# Substitutions in a nanobody against a mycobacterial DUF732 protein

A lone histidine projects from the helices of this binding site, flanked by leucines and close to a loop with consecutive glycines. The site belongs to a DUF732 domain-containing protein from Mycobacteriaceae, and the binder is a 124-residue nanobody. All structures and outcomes here are computed, and none has been tested experimentally.

Target sequence: MFSRLTTASAIVAAALGSTLALSTGTATASPAQDEQFANILTQLDIPHESPEQAATLGNHICRLLAENGAAGPNPVPVVRGVVTTLTNGGLEKGQAVQVMRASAAIYCPQFGSVMGR

Starting nanobody: QVQLQESGGGLVQAGDSLRLSCAASGRTSSITRMGWFRQAPGKEREFVAGIGMIAGTTHYADFVKGRFTISRDNVKNTVYLQMNSLKPEDTAVYYCAANVLSVDARGLDTYDYWGQGTQVTVSS

The predicted pose of the binder on its target:
Amino acid sequence: MFSRLTTASAIVAAALGSTLALSTGTATASPAQDEQFANILTQLDIPHESPEQAATLGNHICRLLAENGAAGPNPVPVVRGVVTTLTNGGLEKGQAVQVMRASAAIYCPQFGSVMGR
Amino acid sequence: QVQLQESGGGLVQAGDSLRLSCAASGRTSSITRMGWFRQAPGKEREFVAGIGMIAGTTHYADFVKGRFTISRDNVKNTVYLQMNSLKPEDTAVYYCAANVLSVDARGLDTYDYWGQGTQVTVSS
């Protein structure tokens, strides 16, 4: 438990040693990206506990797209499968499409063009 | 990669209440849906209640509408089945089930992960 907190406060301390932390101390998905994604979930009336928890959904969606060949020659079944699995989580189809698009735009933009097709 | 553990079963009298719990562990952040099924001796396993883990929406079998309530605690990765006004016909093994994010999802009636079950016995 404390190791996660110690890492954040010891090396990042939001500000202090922080010229480097501001530029380097964050994960590949930045806190700003996580807040952007969480705001989209709020606009869609999708509950979430925190921007960090919301980001796990976005990153899982990106993993599904990458691992199942959304960039390959036949992306339609992959995209449809992602929409379906999100609706199993209680989203309406329109919500699921928007969550998938937001995930790609924020966390895996290489799949953004597949979403528009 | 997801493990499910039911608890809260037991022997009660008709009209009593019970609360079942199902704790999820493992890759719990990938869970899209959890639900409860039951199987009485000599009968097919049947759906009882389900809850979407992304949006919190609930769904109930007709036979339990109004008596049972499914709920969740996302911090504990646990779902509950509150069973009120129990009848002898509710006697069964109750199973927790879950689905995860997958491009091969087949809708609400197919679940990938199952608990071992907890016995509920309602005497008259």

Numbering is sequential along each chain and follows no antibody scheme. In the starting model, binder Ser29 and Arg33 in CDR1 hydrogen-bond to target His60 and the Asn88 backbone, respectively. In CDR2, Ile54 and Ala55 form backbone hydrogen bonds with target Gly89. CDR3 lies across target His60, Leu64, Asn68, Thr85 and Asn88. Each variant is made from the running best, initially this design.

## Thr32Lys and Val103Gln

Should Thr32Lys and Val103Gln be made, recognition of the target is predicted to deteriorate sharply. Binder Thr32 only grazes target Thr85, Asn88 and Gly89, while Val103 rests on target Leu64 and Asn68. The variant cannot be placed reliably. Longer polar side chains may fit poorly here, but neither substitution can be singled out, and both are dropped.

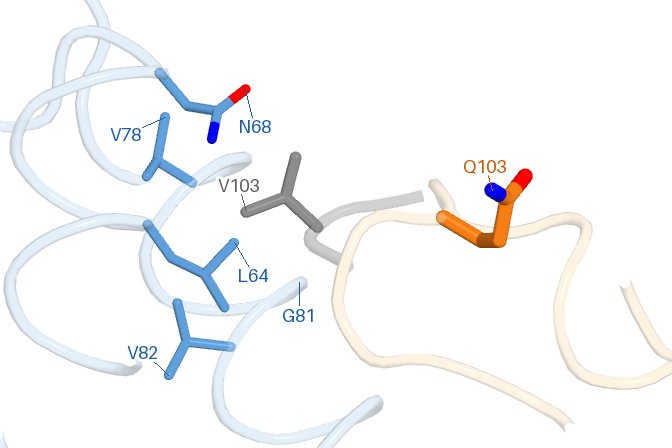
Val103Gln overlaid on the earlier pose near target Leu64, Asn68 and Val78, with the old side chain gray, the new one orange and target residues blue. Dashes in these pictures mark polar contacts in a single prediction; only those that persist from model to model count as bonds in the text.

## Ser30Ile and Thr32Val

The Ser30Ile, Thr32Val variant looks like an improvement in the prediction. Binder Ser30 merely brushes target His60, whereas isoleucine lies against Thr56, Leu57 and His60. Binder Val32 stays as peripheral as the threonine. Elsewhere, framework Val75 reaches target Glu49, binder Leu101 reaches target Leu86, and the binder Arg106 backbone bonds to target Asn88, while binder Ile54, Val103 and Ala105 lose some contact. Nonpolar burial by Ile30 is a plausible cause, although its effect is not isolated. Both substitutions are carried forward.

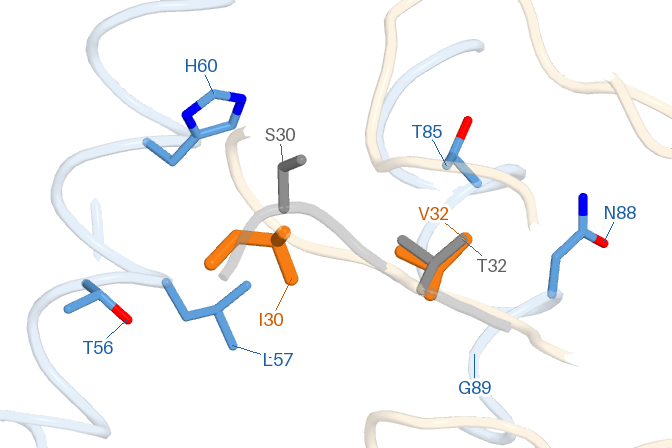
Ser30Ile and Thr32Val with target Thr56, Leu57, His60, Thr85, Asn88 and Gly89.

## Leu101Phe

Judged against the running best, the Leu101Phe variant's predicted hold on the target is far looser. Binder Leu101 in CDR3 nestles among target His60, Leu64, Thr85 and Leu86. Phenylalanine keeps Leu64 and Thr85 but trades the others for Asn68, Gly81 and Val82, and binder Ile30 leaves target Thr56 and Leu57. The rigid ring probably fits the leucine's niche poorly and shifts the nanobody. Leucine stays.

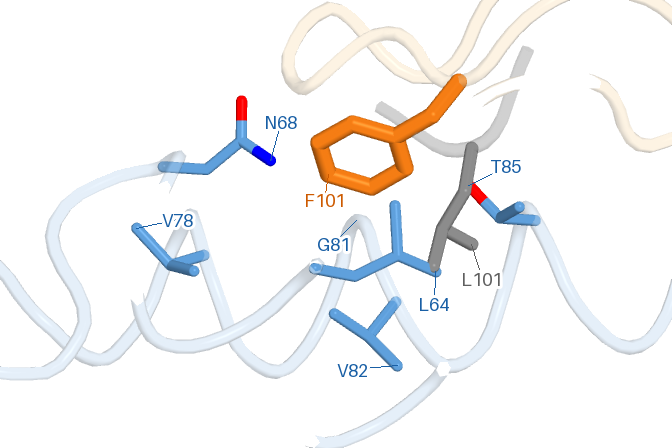
Leu101Phe, with the old binder overlaid on the new pose, near target Leu64, Asn68, Gly81, Val82 and Thr85.

## Ile30Tyr and Leu101Asn

In brief, predicted binding with Ile30Tyr and Leu101Asn is much worse. The original binder side chains both touch target His60 and between them cover Leu57, Leu64 and Leu86. No dependable complex emerges for the variant. Tyrosine may be too bulky, or asparagine too polar, for this leucine-rich surface. Neither is kept.

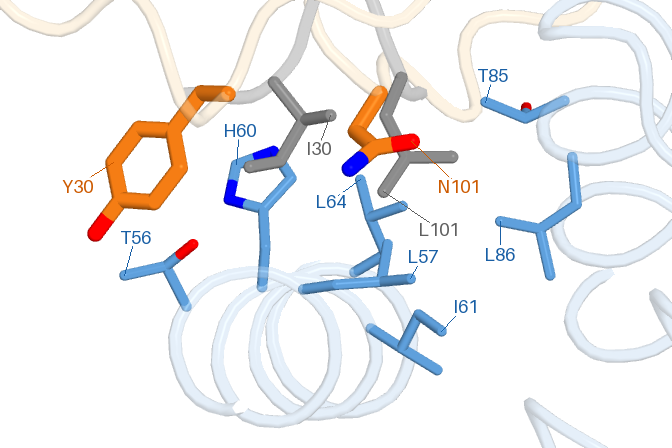
Ile30Tyr and Leu101Asn with target Leu57, His60, Leu64, Thr85 and Leu86.

## Ile30His

According to the prediction, the Ile30His variant binds the target far worse than the running best. The new histidine touches and hydrogen-bonds to target His60 but gives up isoleucine's contacts with Thr56 and Leu57. Binder Val75 also parts from target Glu49. A hydrogen bond apparently does not compensate for the lost aliphatic packing, and isoleucine remains.

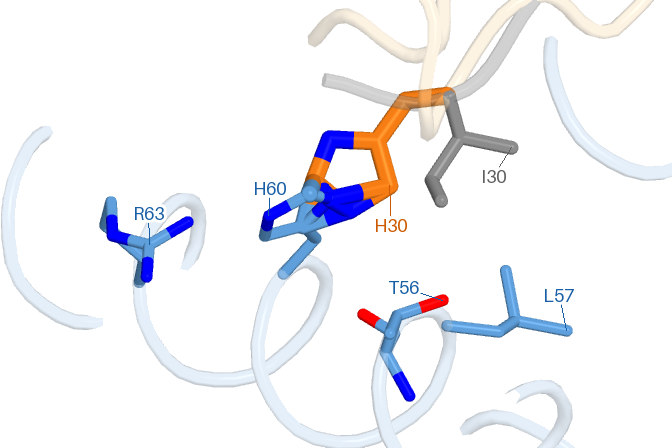
Ile30His with target Thr56, Leu57, His60 and Arg63.

## Ser29Asn and Gly52Asn

The computed verdict on Ser29Asn with Gly52Asn is greatly reduced binding. In the running best, binder Ser29 only skims target His60, and Gly52 in CDR2 sits at the fringe of target Asn88, Gly89 and Gly90. The variant's position on the target is uncertain. A side chain at position 52 could crowd the loop, though the pairing leaves the cause open. Both are discarded.

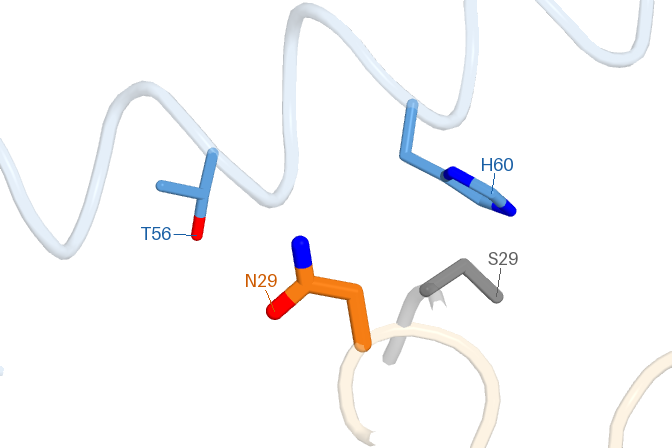
Ser29Asn overlaid on the earlier pose beside target Thr56 and His60.

## Val103Pro

Should Val103Pro be made, recognition is expected to continue essentially unaltered. Binder Val103 contacts target Asn68; proline keeps this contact and adds Leu64, while binder Ser102 gains a backbone hydrogen bond with target Val82. The position seems to accept either compact nonpolar residue. The added contacts bring no clear advantage, so valine is retained.

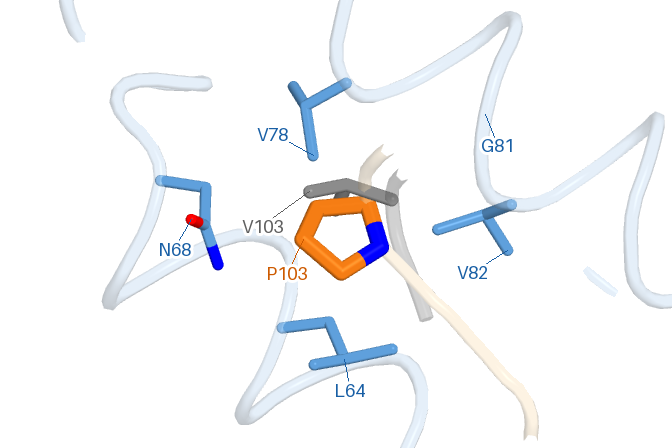
Val103Pro with target Leu64, Asn68, Val78, Gly81 and Val82.

## Ser29Phe and Ser102Leu

As modelled, the Ser29Phe, Ser102Leu variant looks like a large step backward. Binder Ser29 lies lightly against target His60, and the Ser102 backbone hydrogen-bonds to target Thr85. With both serines enlarged, no trustworthy arrangement is found. Leucine could obstruct the close backbone approach, but phenylalanine may equally be responsible. Both serines stay.

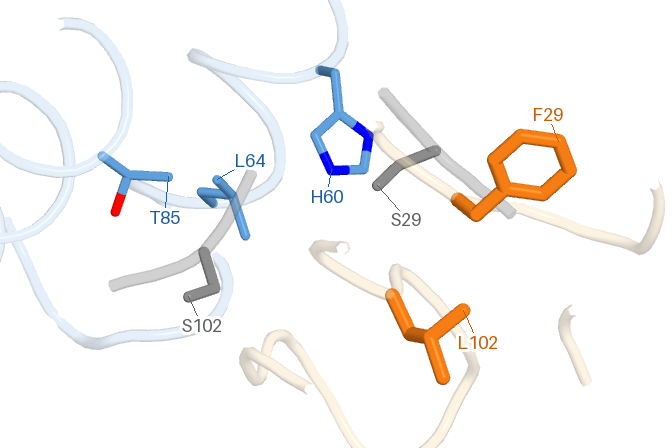
Ser29Phe and Ser102Leu overlaid on the earlier pose near target His60, Leu64 and Thr85.

## Arg33Phe

Against the running best, the Arg33Phe variant's computed hold is much looser. Binder Arg33 has only marginal contact with target Asn88 at this stage, yet its replacement leaves the complex poorly defined. That contact does not explain so large a loss. Arginine may support the binder's loops, or the ring may lack room. Arginine is kept.

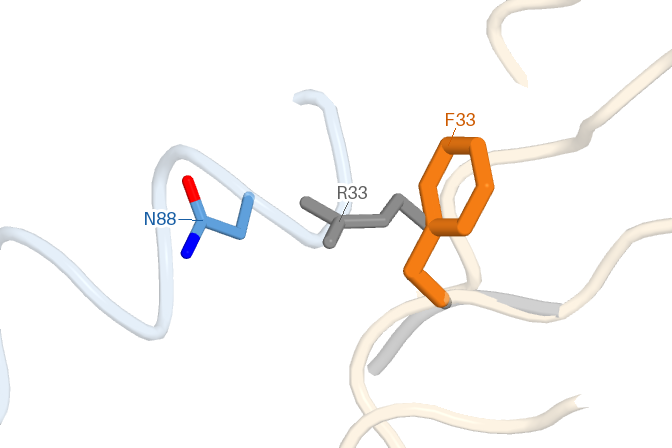
Arg33Phe overlaid on the earlier pose beside target Asn88.

## Ala55His and Arg106His

Summed up briefly, Ala55His with Arg106His is predicted to be far worse. Binder Ala55 sits against target Gly90 and shares a backbone hydrogen bond with Gly89, while the binder Arg106 backbone bonds to target Asn88. The variant has no reliable binding geometry. Histidine may be too large beside the glycine loop, although the two effects cannot be separated. Neither is adopted.

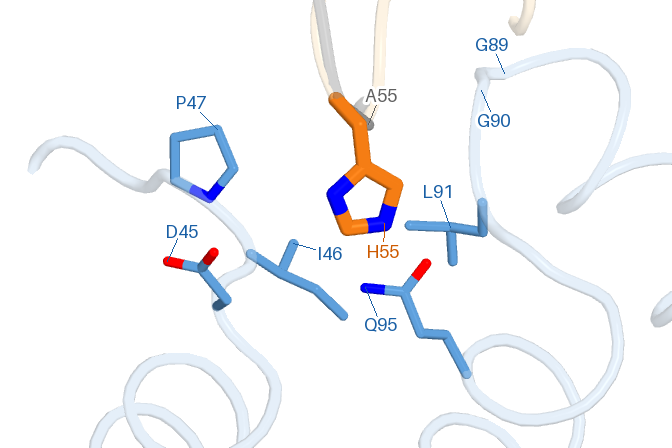
Ala55His overlaid on the earlier pose near target Ile46, Pro47, Gly89, Gly90 and Leu91.

## Ala55Gly and Ala105Arg

The prediction has the Ala55Gly, Ala105Arg variant binding worse than the running best. Glycine preserves the backbone bond to target Gly89 but loses alanine's contact with Gly90. Binder Ala105 rests on target Thr84, whereas arginine only grazes Thr84 and Asn88. Binder Met53 and Thr57 gain hydrogen bonds to the glycine loop, but Ile30 loses target Thr56 and Leu57, and Ile54 loses target Leu86. Lost packing seems to outweigh the new bonds, and both alanines remain.

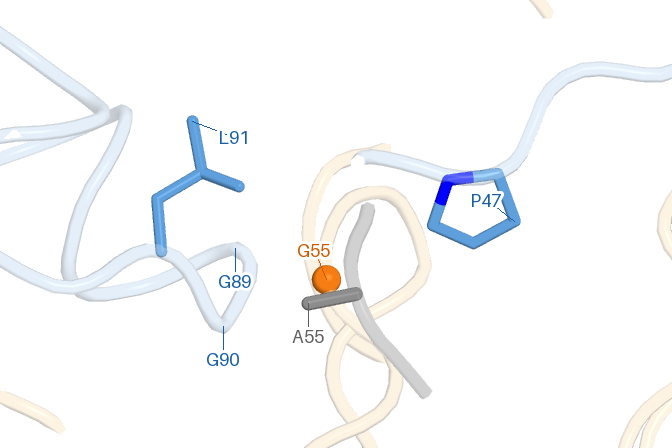
Ala55Gly with target Pro47, Gly89, Gly90 and Leu91.

## Asn99Arg

The verdict on Asn99Arg is improved predicted binding. Binder Asn99 in CDR3 has no consistent target contact, and arginine only just reaches target Thr85 and Asn88. Further along the loop, Ser102 gains a backbone hydrogen bond with target Val82, and Val103 meets target Val78. The benefit may be indirect, through better seating of CDR3, although the same hydrogen bond accompanies Val103Pro without a gain. Asn99Arg is carried forward.

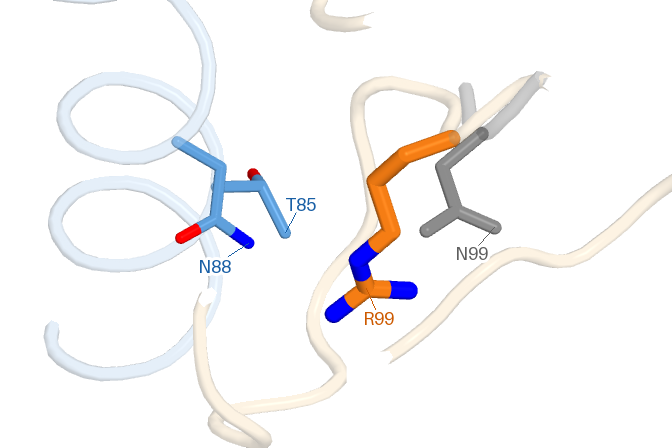
Asn99Arg with target Thr85 and Asn88.

## Ser29Asp

Should Ser29Asp be made, modelled recognition continues about the same. Aspartate turns serine's glancing contact with target His60 into a hydrogen bond. CDR2 gains contacts, but binder Ile30, Arg33 and Leu101 lose their packing against target Leu57, Asn88 and Leu86, respectively. These changes appear to cancel, and the substitution is not retained.

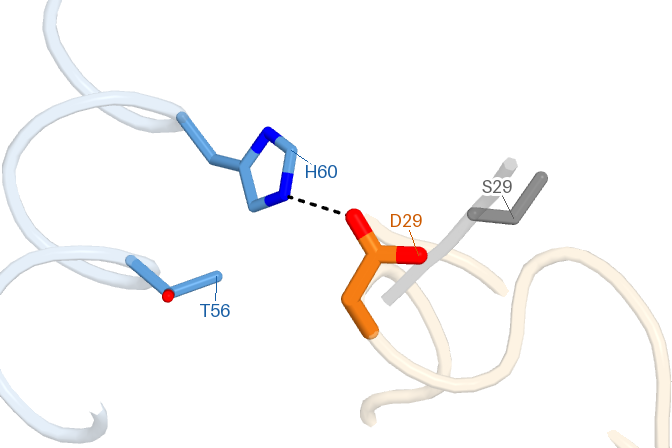
Ser29Asp, with the old binder overlaid on the new pose, beside target Thr56 and His60.

## Ser29Asp and Ala105Ser

The Ser29Asp, Ala105Ser variant looks neutral in the prediction. Aspartate again bonds to target His60, and Ser105 lies against target Arg80, as alanine does in the running best, suggesting that either small residue fits. Binder Thr57 bonds to the target Gly90 backbone, but Ile30 loses target Leu57, and binder Arg27 approaches the like-charged target Arg63. The running best is unchanged.

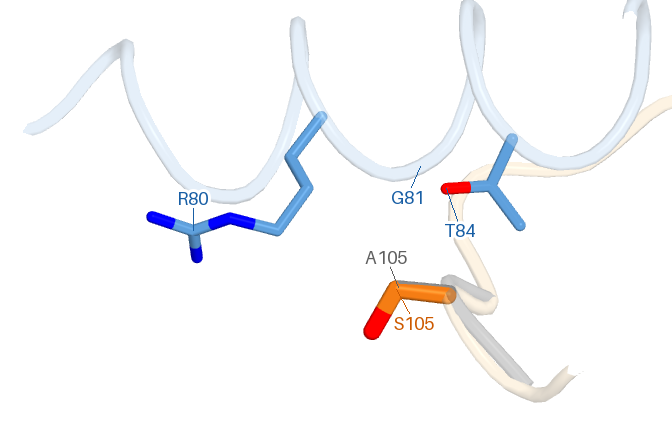
Ala105Ser with target Arg80, Gly81 and Thr84.

## Ser29Asp and Thr110Glu

Judged against the running best, the predicted hold of the Ser29Asp, Thr110Glu variant is looser. Aspartate bonds to and rests against target His60, while neither residue at binder position 110 steadily contacts the target. Among other shifts, binder Ser102 loses its bond with target Val82, and Val103 leaves target Val78. Because Ser29Asp alone is neutral, glutamate is the likelier cause, perhaps by altering the shape of CDR3. Neither is kept.

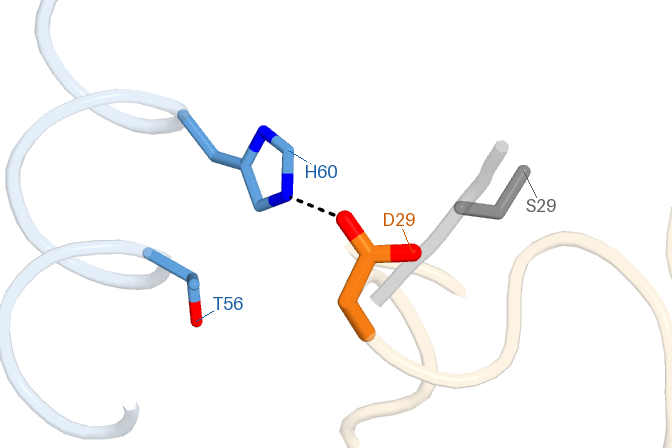
Ser29Asp, with the old binder overlaid on the new pose, near target Thr56 and His60.

## Ser30Ile, Thr32Val and Asn99Arg together

The overall best design carries these three substitutions. It is predicted to bind far better than the starting nanobody, and its interface is modelled with confidence.

Final nanobody: QVQLQESGGGLVQAGDSLRLSCAASGRTSIIVRMGWFRQAPGKEREFVAGIGMIAGTTHYADFVKGRFTISRDNVKNTVYLQMNSLKPEDTAVYYCAARVLSVDARGLDTYDYWGQGTQVTVSS

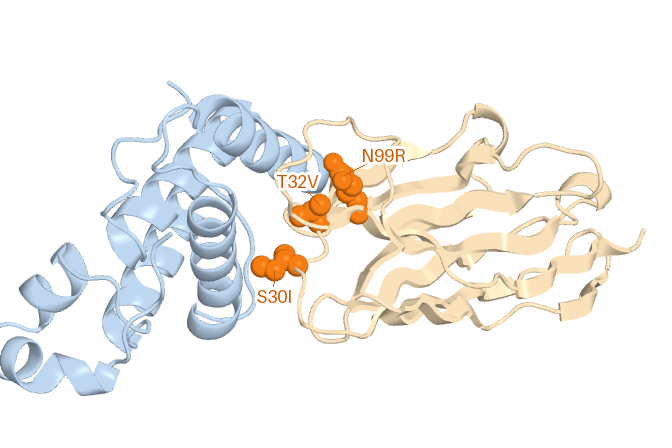
The whole final complex, with the target pale blue, the binder pale orange and the side chains from Ser30Ile, Thr32Val and Asn99Arg as orange spheres.

The predictions favor branched aliphatic side chains around target His60: binder Ile30 toward target Leu57, and binder Leu101 toward target Leu64, Thr85 and Leu86. At the target's glycine loop they favor a close backbone approach, with binder Ile54 covering target Leu86 and Leu91 and a small Ala55 beside target Gly90. In CDR3, Ser102 supplies backbone hydrogen bonds, position 103 accepts valine or proline, and position 105 accepts alanine or serine. Arginine is preferred to the alternatives seen at binder positions 33 and 99, for reasons the contacts leave unclear.

The predictions disfavor histidine at binder position 30, phenylalanine at 33 or 101, and probably glutamate at 110. Enlarging binder positions 52, 55 or 102 is also suspect, though that evidence comes only from paired substitutions. Above all, they favor preserving nonpolar packing over exchanging it for extra hydrogen bonds.